# Interface changes in a minibinder designed against NikR

A histidine on a β-strand of the target offered a binder several ways to make contact: its backbone could pair with another strand, and its ring could both hydrogen-bond and lie against a neighboring side chain. The target was NikR, a nickel-responsive transcriptional regulator from Pseudomonadota, and the binder was a 64-residue miniprotein. All structures and binding changes described here came from a computational model assessing predicted interfaces, and none was measured.

Target sequence: MQRITISIDDDLLDTIDRLSARRGYASRSEALRDIVREAVTREQSAEAEDAPCLATLTYVYEHETRDLASRLTRAQHHRHDLSVATLHVHVDEHECLEVAVLKGSVREVTTFADGVTTQRGVRLGALQIVPAVGHAGHAHDHQT

Starting binder: EDFPEEPYISLPLSYDNRYYTVFYNFRDRRLYIYYAEGDRLRRLKPSEPEFEELERLFREYFGL

Below, residues numbered up to 64 belong to the binder, and higher numbers belong to the target. Initially, the binder's first strand paired with the target strand, Y8 with the histidine H88 and S10 with T86. L11 lay against A85, and P12 against H80 and S83. Y19, T21, F23, A36 and L41 met the helical surface from T73 to H80. Each mutant was made from, and compared with, the best design so far, called the baseline.

## 1. D2Y, Y8F and Y61V

These changes were predicted to be deleterious and were dropped. The mutant could not be placed reliably on the target. Y8F removed the hydroxyl from a side chain that had hydrogen-bonded to H88, a plausible cost. Loop residue D2 had made no steady contact and helix residue Y61 had only grazed V84, but neither change could be excluded.

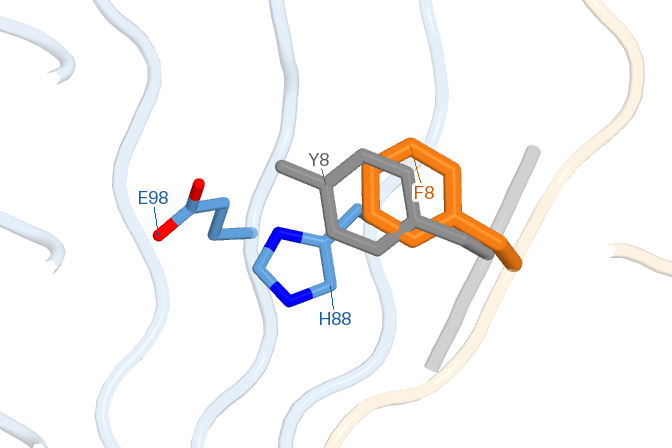
Y8F near target H88 and E98, with the old side chain in gray, the new one in orange and target residues in blue. Throughout, dashed lines are the polar contacts of just the one model drawn; the discussion ignores those that don't recur across predictions.

## 2. Y34N and A36S

This pair on the third strand was predicted to be neutral, and the baseline stood. S36 kept the backbone hydrogen bond to H77 and traded alanine's nonpolar contact for a side-chain hydrogen bond. N34 remained peripheral, while P7 gained contact with V89. Extra hydrogen bonding brought no evident advantage, perhaps because it replaced bonds to water.

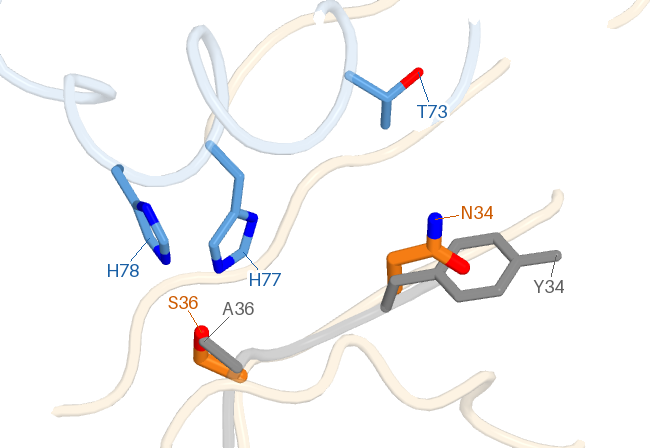
A36S and Y34N with target T73, H77 and H78.

## 3. P7D

Computed binding went up with P7D, which entered the baseline. The proline, in the loop before the first strand, had only brushed H88 and V89. Aspartate lay against V89 and hydrogen-bonded to the backbone of H90, probably securing this end of the strand pairing. Elsewhere, F26 gained contact with L87, while A36 lost its hydrogen bond and close contact with H77.

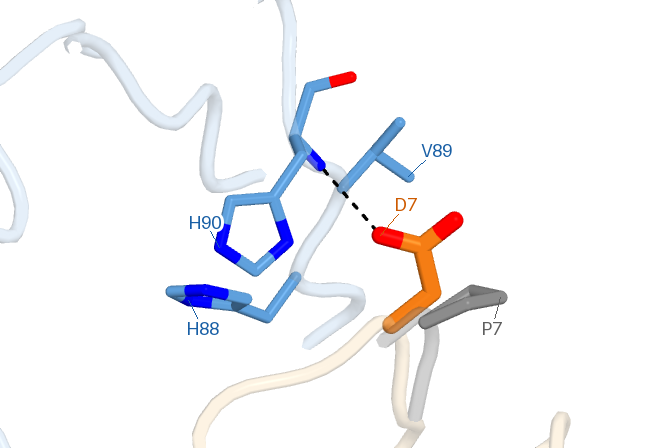
P7D beside target H88, V89 and H90.

## 4. I9D, P12R and Y19T

This mutant was predicted to be severely damaging and was discarded. No dependable binding mode emerged. I9 had rested against A85, P12 against H80 and S83, and Y19 against H80. Charged or smaller polar replacements probably suited these close contacts poorly, although their effects could not be separated.

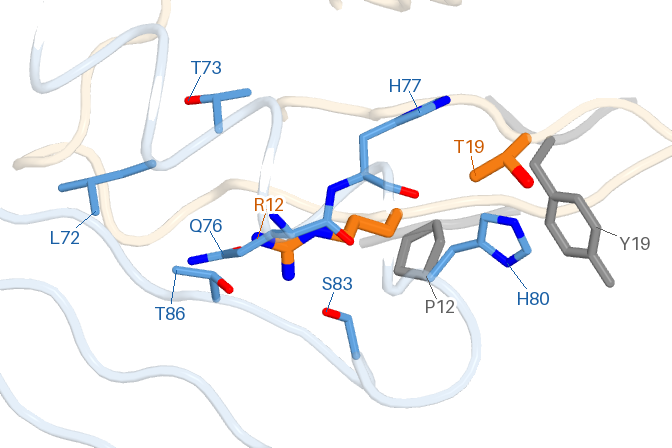
P12R and Y19T, overlaid on the earlier design's pose, with target residues including H77, H80 and S83.

## 5. P12I, Y35N and A36S

Computed binding fell sharply, so these changes were not kept. The mutant's position on the target was uncertain. Y35 and A36 had been marginal to H77, and A36S had appeared in a neutral mutant. Suspicion therefore fell on P12I, which kept nonpolar character beside H80 and S83 but lost proline's compact, rigid ring. An effect of Y35N on the fold was also possible.

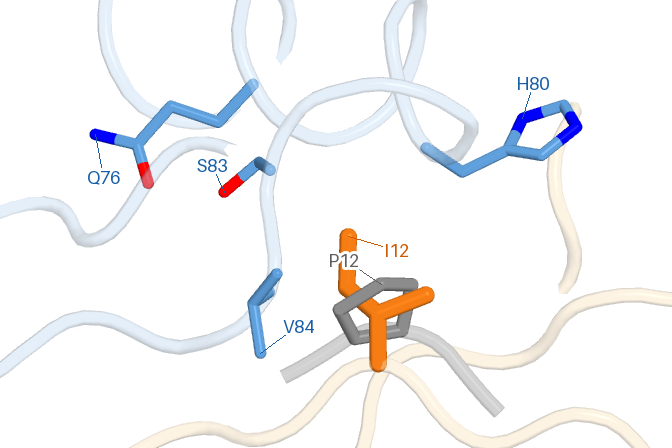
P12I with target Q76, H80, S83 and V84.

## 6. P12Q, T21Q and Y61Q

The three glutamines were expected to hurt greatly and were rejected. The model found no convincing complex. P12 was again replaced, T21 on the second strand gave up the hydroxyl suited to its hydrogen bond with H77, and Y61 lost its ring near V84. Long, flexible polar side chains may have fitted poorly, but none was tested alone.

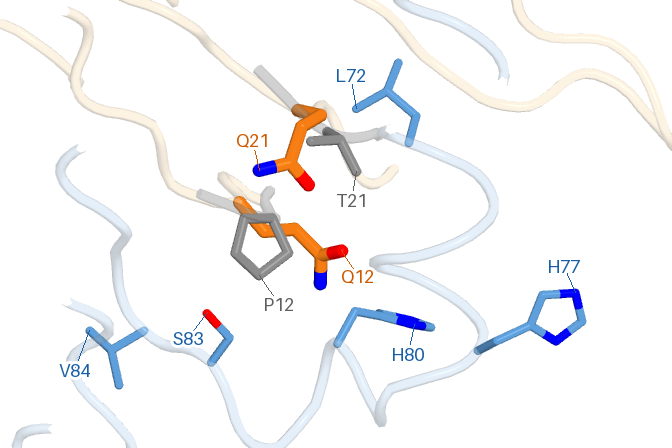
P12Q and T21Q with target L72, H77, H80, S83 and V84.

## 7. E6D, D7E and I9K

This combination was predicted to be strongly deleterious, leaving the baseline unchanged. Its placement was unreliable. E6 had been peripheral to H88 and H90. D7E lengthened the side chain fitted to V89 and the H90 backbone, and I9K put a charge at the nonpolar contact with A85. Either could have disturbed the strand pairing.

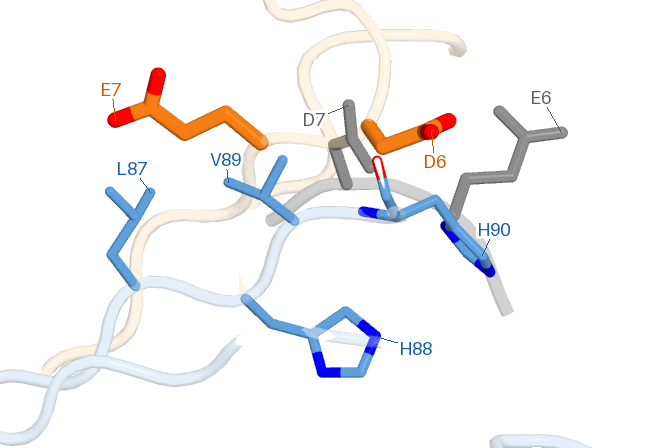
D7E and E6D, overlaid on the earlier design's pose, with target L87, H88, V89 and H90.

## 8. Y19Q

Y19Q was expected to hurt and was not retained. Glutamine on the second strand still lay against H80 and even added a hydrogen bond to it. The broad, rigid tyrosine ring was probably a better partner for the histidine than a flexible amide.

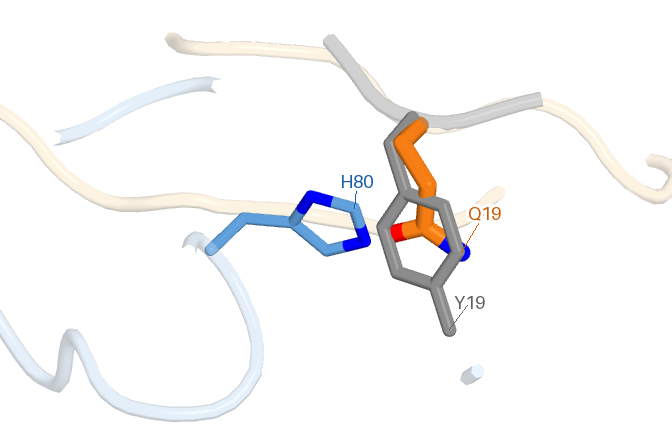
Y19Q beside target H80.

## 9. E5M, I9P and T21I

Computed binding dropped steeply, and the baseline stood. The mutant had no well-defined place on the target. E5 had bonded to H90 through its backbone, which methionine could in principle preserve. I9P, however, removed a backbone NH and constrained the paired strand beside A85, while T21I removed the hydroxyl next to H77. Both were plausible causes.

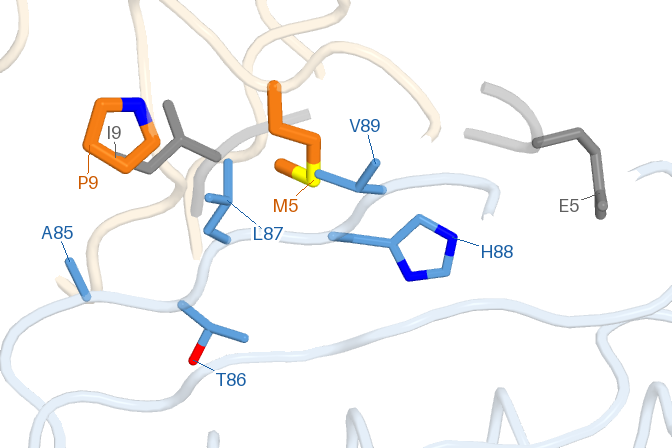
E5M and I9P, overlaid on the earlier design's pose, with target A85 through V89.

## 10. E6D, F23M and A36M

These changes were predicted to be advantageous and formed the new baseline. Where alanine had scarcely reached H77, M36 lay against both R74 and H77. Its long, flexible, nonpolar side chain seemed the likeliest contributor, since D6 and M23 stayed as peripheral as their predecessors, but it was not isolated. F3 also gained contact with A69, and Y19 a backbone hydrogen bond to H77. T21 lost its hydrogen bond to H77, and L41 its contact there.

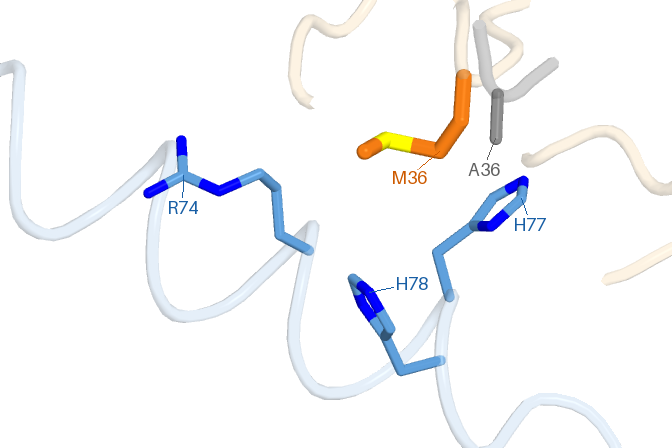
A36M with target R74, H77 and H78.

## 11. S10Y, P12T and Y20S

This mutant was predicted to be highly damaging and was set aside. No trustworthy complex was obtained. S10Y added a bulky ring where the backbone had paired with T86, P12T altered the contact with H80 and S83, and Y20S shortened a residue marginal to H77. A fourth proline replacement had thus accompanied a large predicted loss, again alongside other changes.

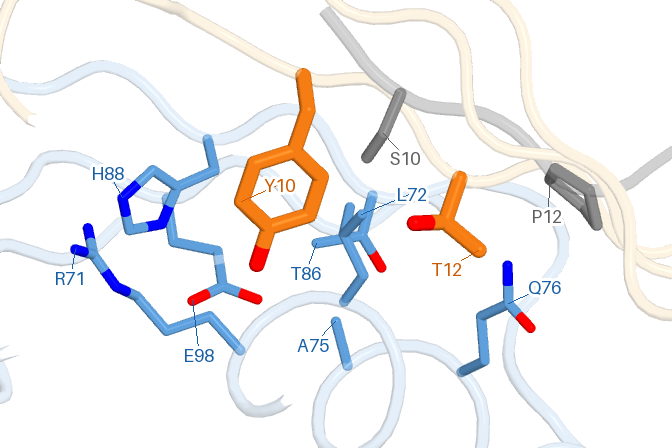
S10Y and P12T with target residues including L72, Q76, T86 and H88.

## 12. F26L, Y35A and L57R

Together these changes were predicted to be beneficial, and all were carried forward. Their own contacts did not explain the result: loop residue L26 touched L87 less than phenylalanine had, A35 lost a slight contact with H77, and R57 stayed off the interface. The gain may have been indirect. E1 formed a hydrogen bond to S70 and a salt bridge with R74, and the D39 backbone bonded to R74, although I9 lost its contact with A85.

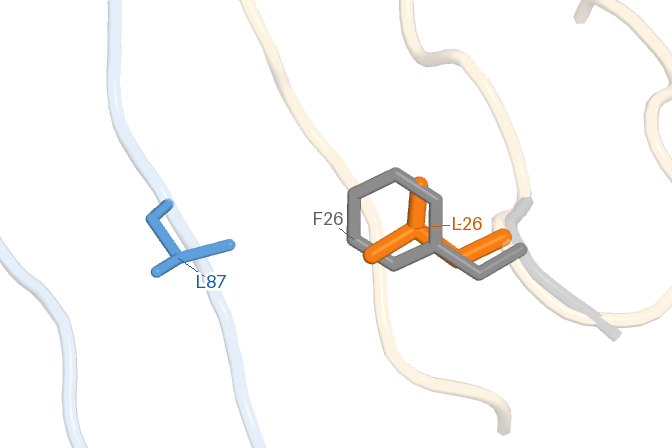
F26L beside target L87.

## 13. Y8T

Computed binding went down sharply with Y8T, which was discarded. Threonine kept the backbone pairing with H88 but lost both the side-chain hydrogen bond and the close contact with its ring. F3 also lost contact with A69. Strand pairing alone therefore seemed insufficient, and a hydroxyl on a short side chain did not substitute for tyrosine.

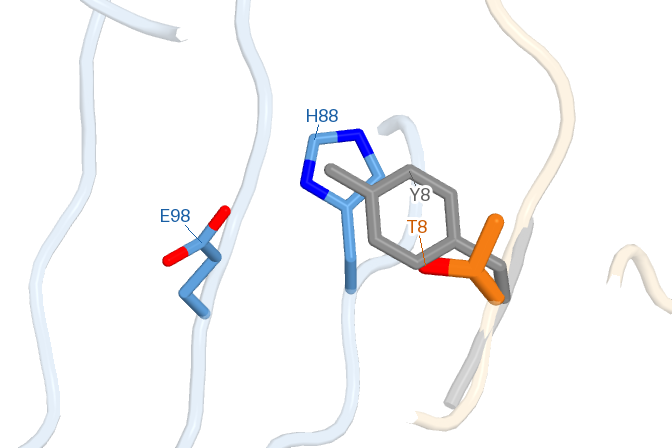
Y8T with target H88 and E98.

## 14. F3I

F3I was predicted to be damaging, so phenylalanine stayed. From the N-terminal loop, its ring had covered A69, S70 and T73, whereas isoleucine reached only T73. A new hydrogen bond from D7 to H90 did not compensate. This stretch of target helix apparently favored a broad, flat side chain.

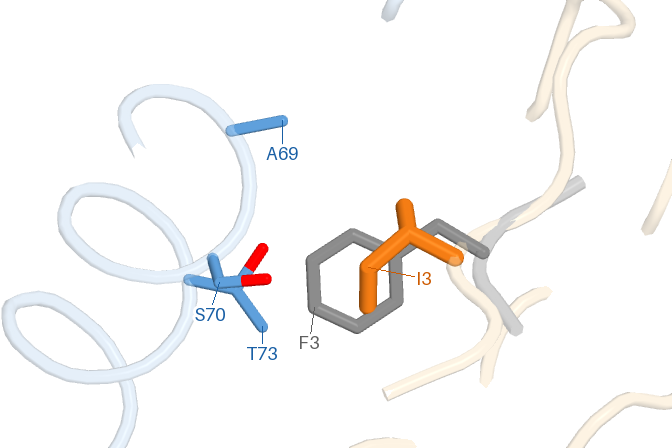
F3I with target A69, S70 and T73.

## 15. F3H, Y8L and M36F

This set was expected to hurt badly and was dropped. The binder could not be positioned with confidence. F3H put a smaller, more polar ring at A69, S70 and T73. Y8L removed both the ring and the hydroxyl beside H88, and M36F stiffened the side chain that had fitted along R74, H77 and H78. The result agreed with the single changes at positions 3 and 8 but left M36F unresolved.

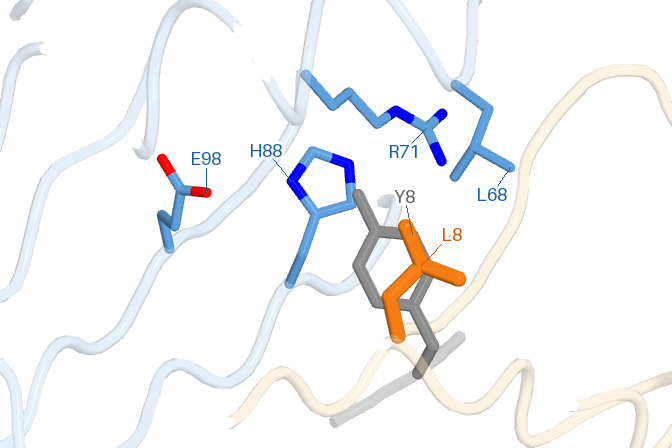
Y8L with target L68, R71, H88 and E98.

## 16. T21Y and M36P

The pair was predicted to be strongly deleterious and was not adopted. Y21 lay against H77 and hydrogen-bonded to the backbone of Q76 and H77, where threonine had made only slight contact. P36, however, kept only H77, losing R74 and H78. The binder shifted, and although D7 gained a hydrogen bond to H90, E1 lost its salt bridge and F3 lost A69 and S70. Either tyrosine's bulk or proline's effect on the third strand could have caused the shift.

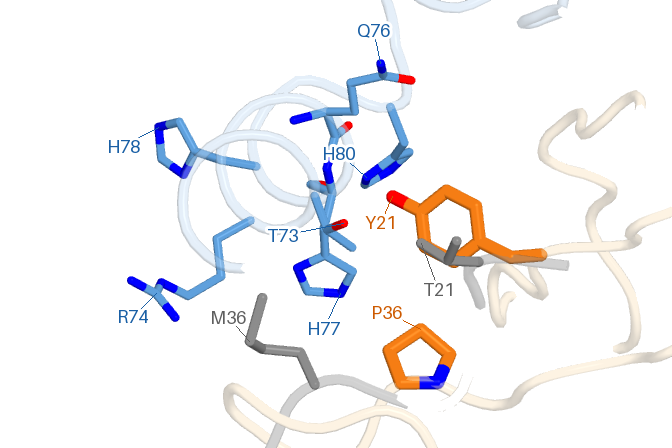
T21Y and M36P with target T73, R74, Q76, H77, H78 and H80.

## 17. N25S and Y61I

Computed binding rose with these changes, and both were kept. Neither S25 on the second strand nor I61 on the helix made steady target contact, and the slight contact of Y61 with V84 disappeared. The contacts did not explain the gain, which may have arisen within the binder's fold.

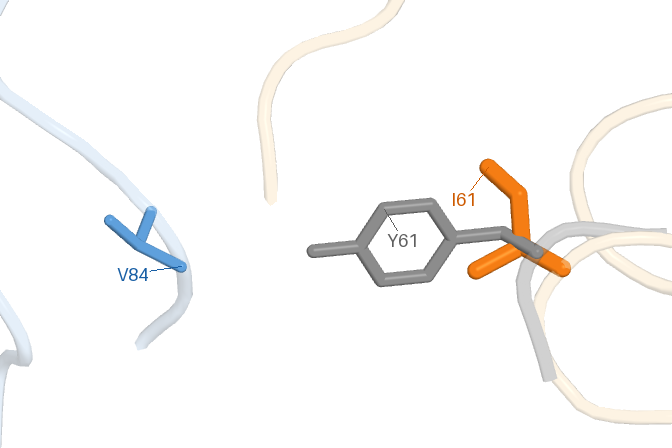
Y61I near target V84.

## The final design and what the target favored

The best design was mutant 17, which carried E6D, P7D, F23M, N25S, F26L, Y35A, A36M, L57R and Y61I. Its interface was modelled with confidence, and its predicted binding was far better than that of the starting binder.

Final binder: EDFPEDDYISLPLSYDNRYYTVMYSLRDRRLYIYAMEGDRLRRLKPSEPEFEELERRFREIFGL

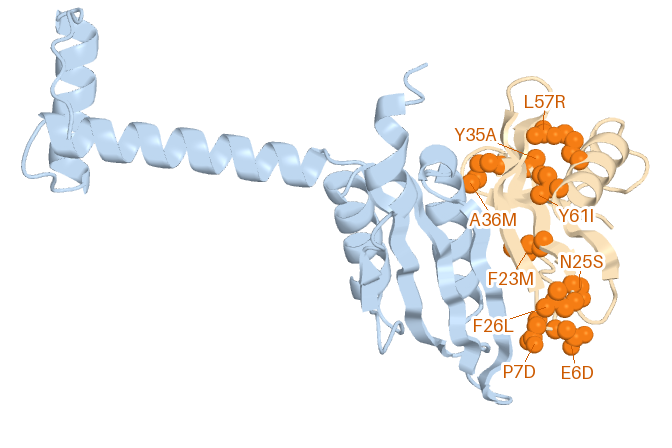
The final complex, with the target in pale blue, the binder in pale orange and side chains that differ from the start as orange spheres.

Along the target strand, the predictions favored backbone pairing with T86 and H88 through binder positions 10 and 8, reinforced by side chains. Single changes supported tyrosine at position 8, providing a ring and a hydrogen bond for H88, and aspartate over proline at position 7, beside V89 and the H90 backbone.

On the helical surface, they favored aromatic rings: F3 across A69, S70 and T73, and Y19 against H80. Evidence from combined changes also pointed to compact proline at position 12 against H80 and S83, flexible methionine at position 36 along R74 and H77, and an acidic residue at position 1 to pair with R74.

The predictions argued against replacing the rings at positions 3, 8 and 19 with smaller side chains, even when a hydrogen bond was gained. Less certainly, they disfavored charge or proline at position 9, larger residues at positions 10 and 21, proline at position 36, and the loss of P12.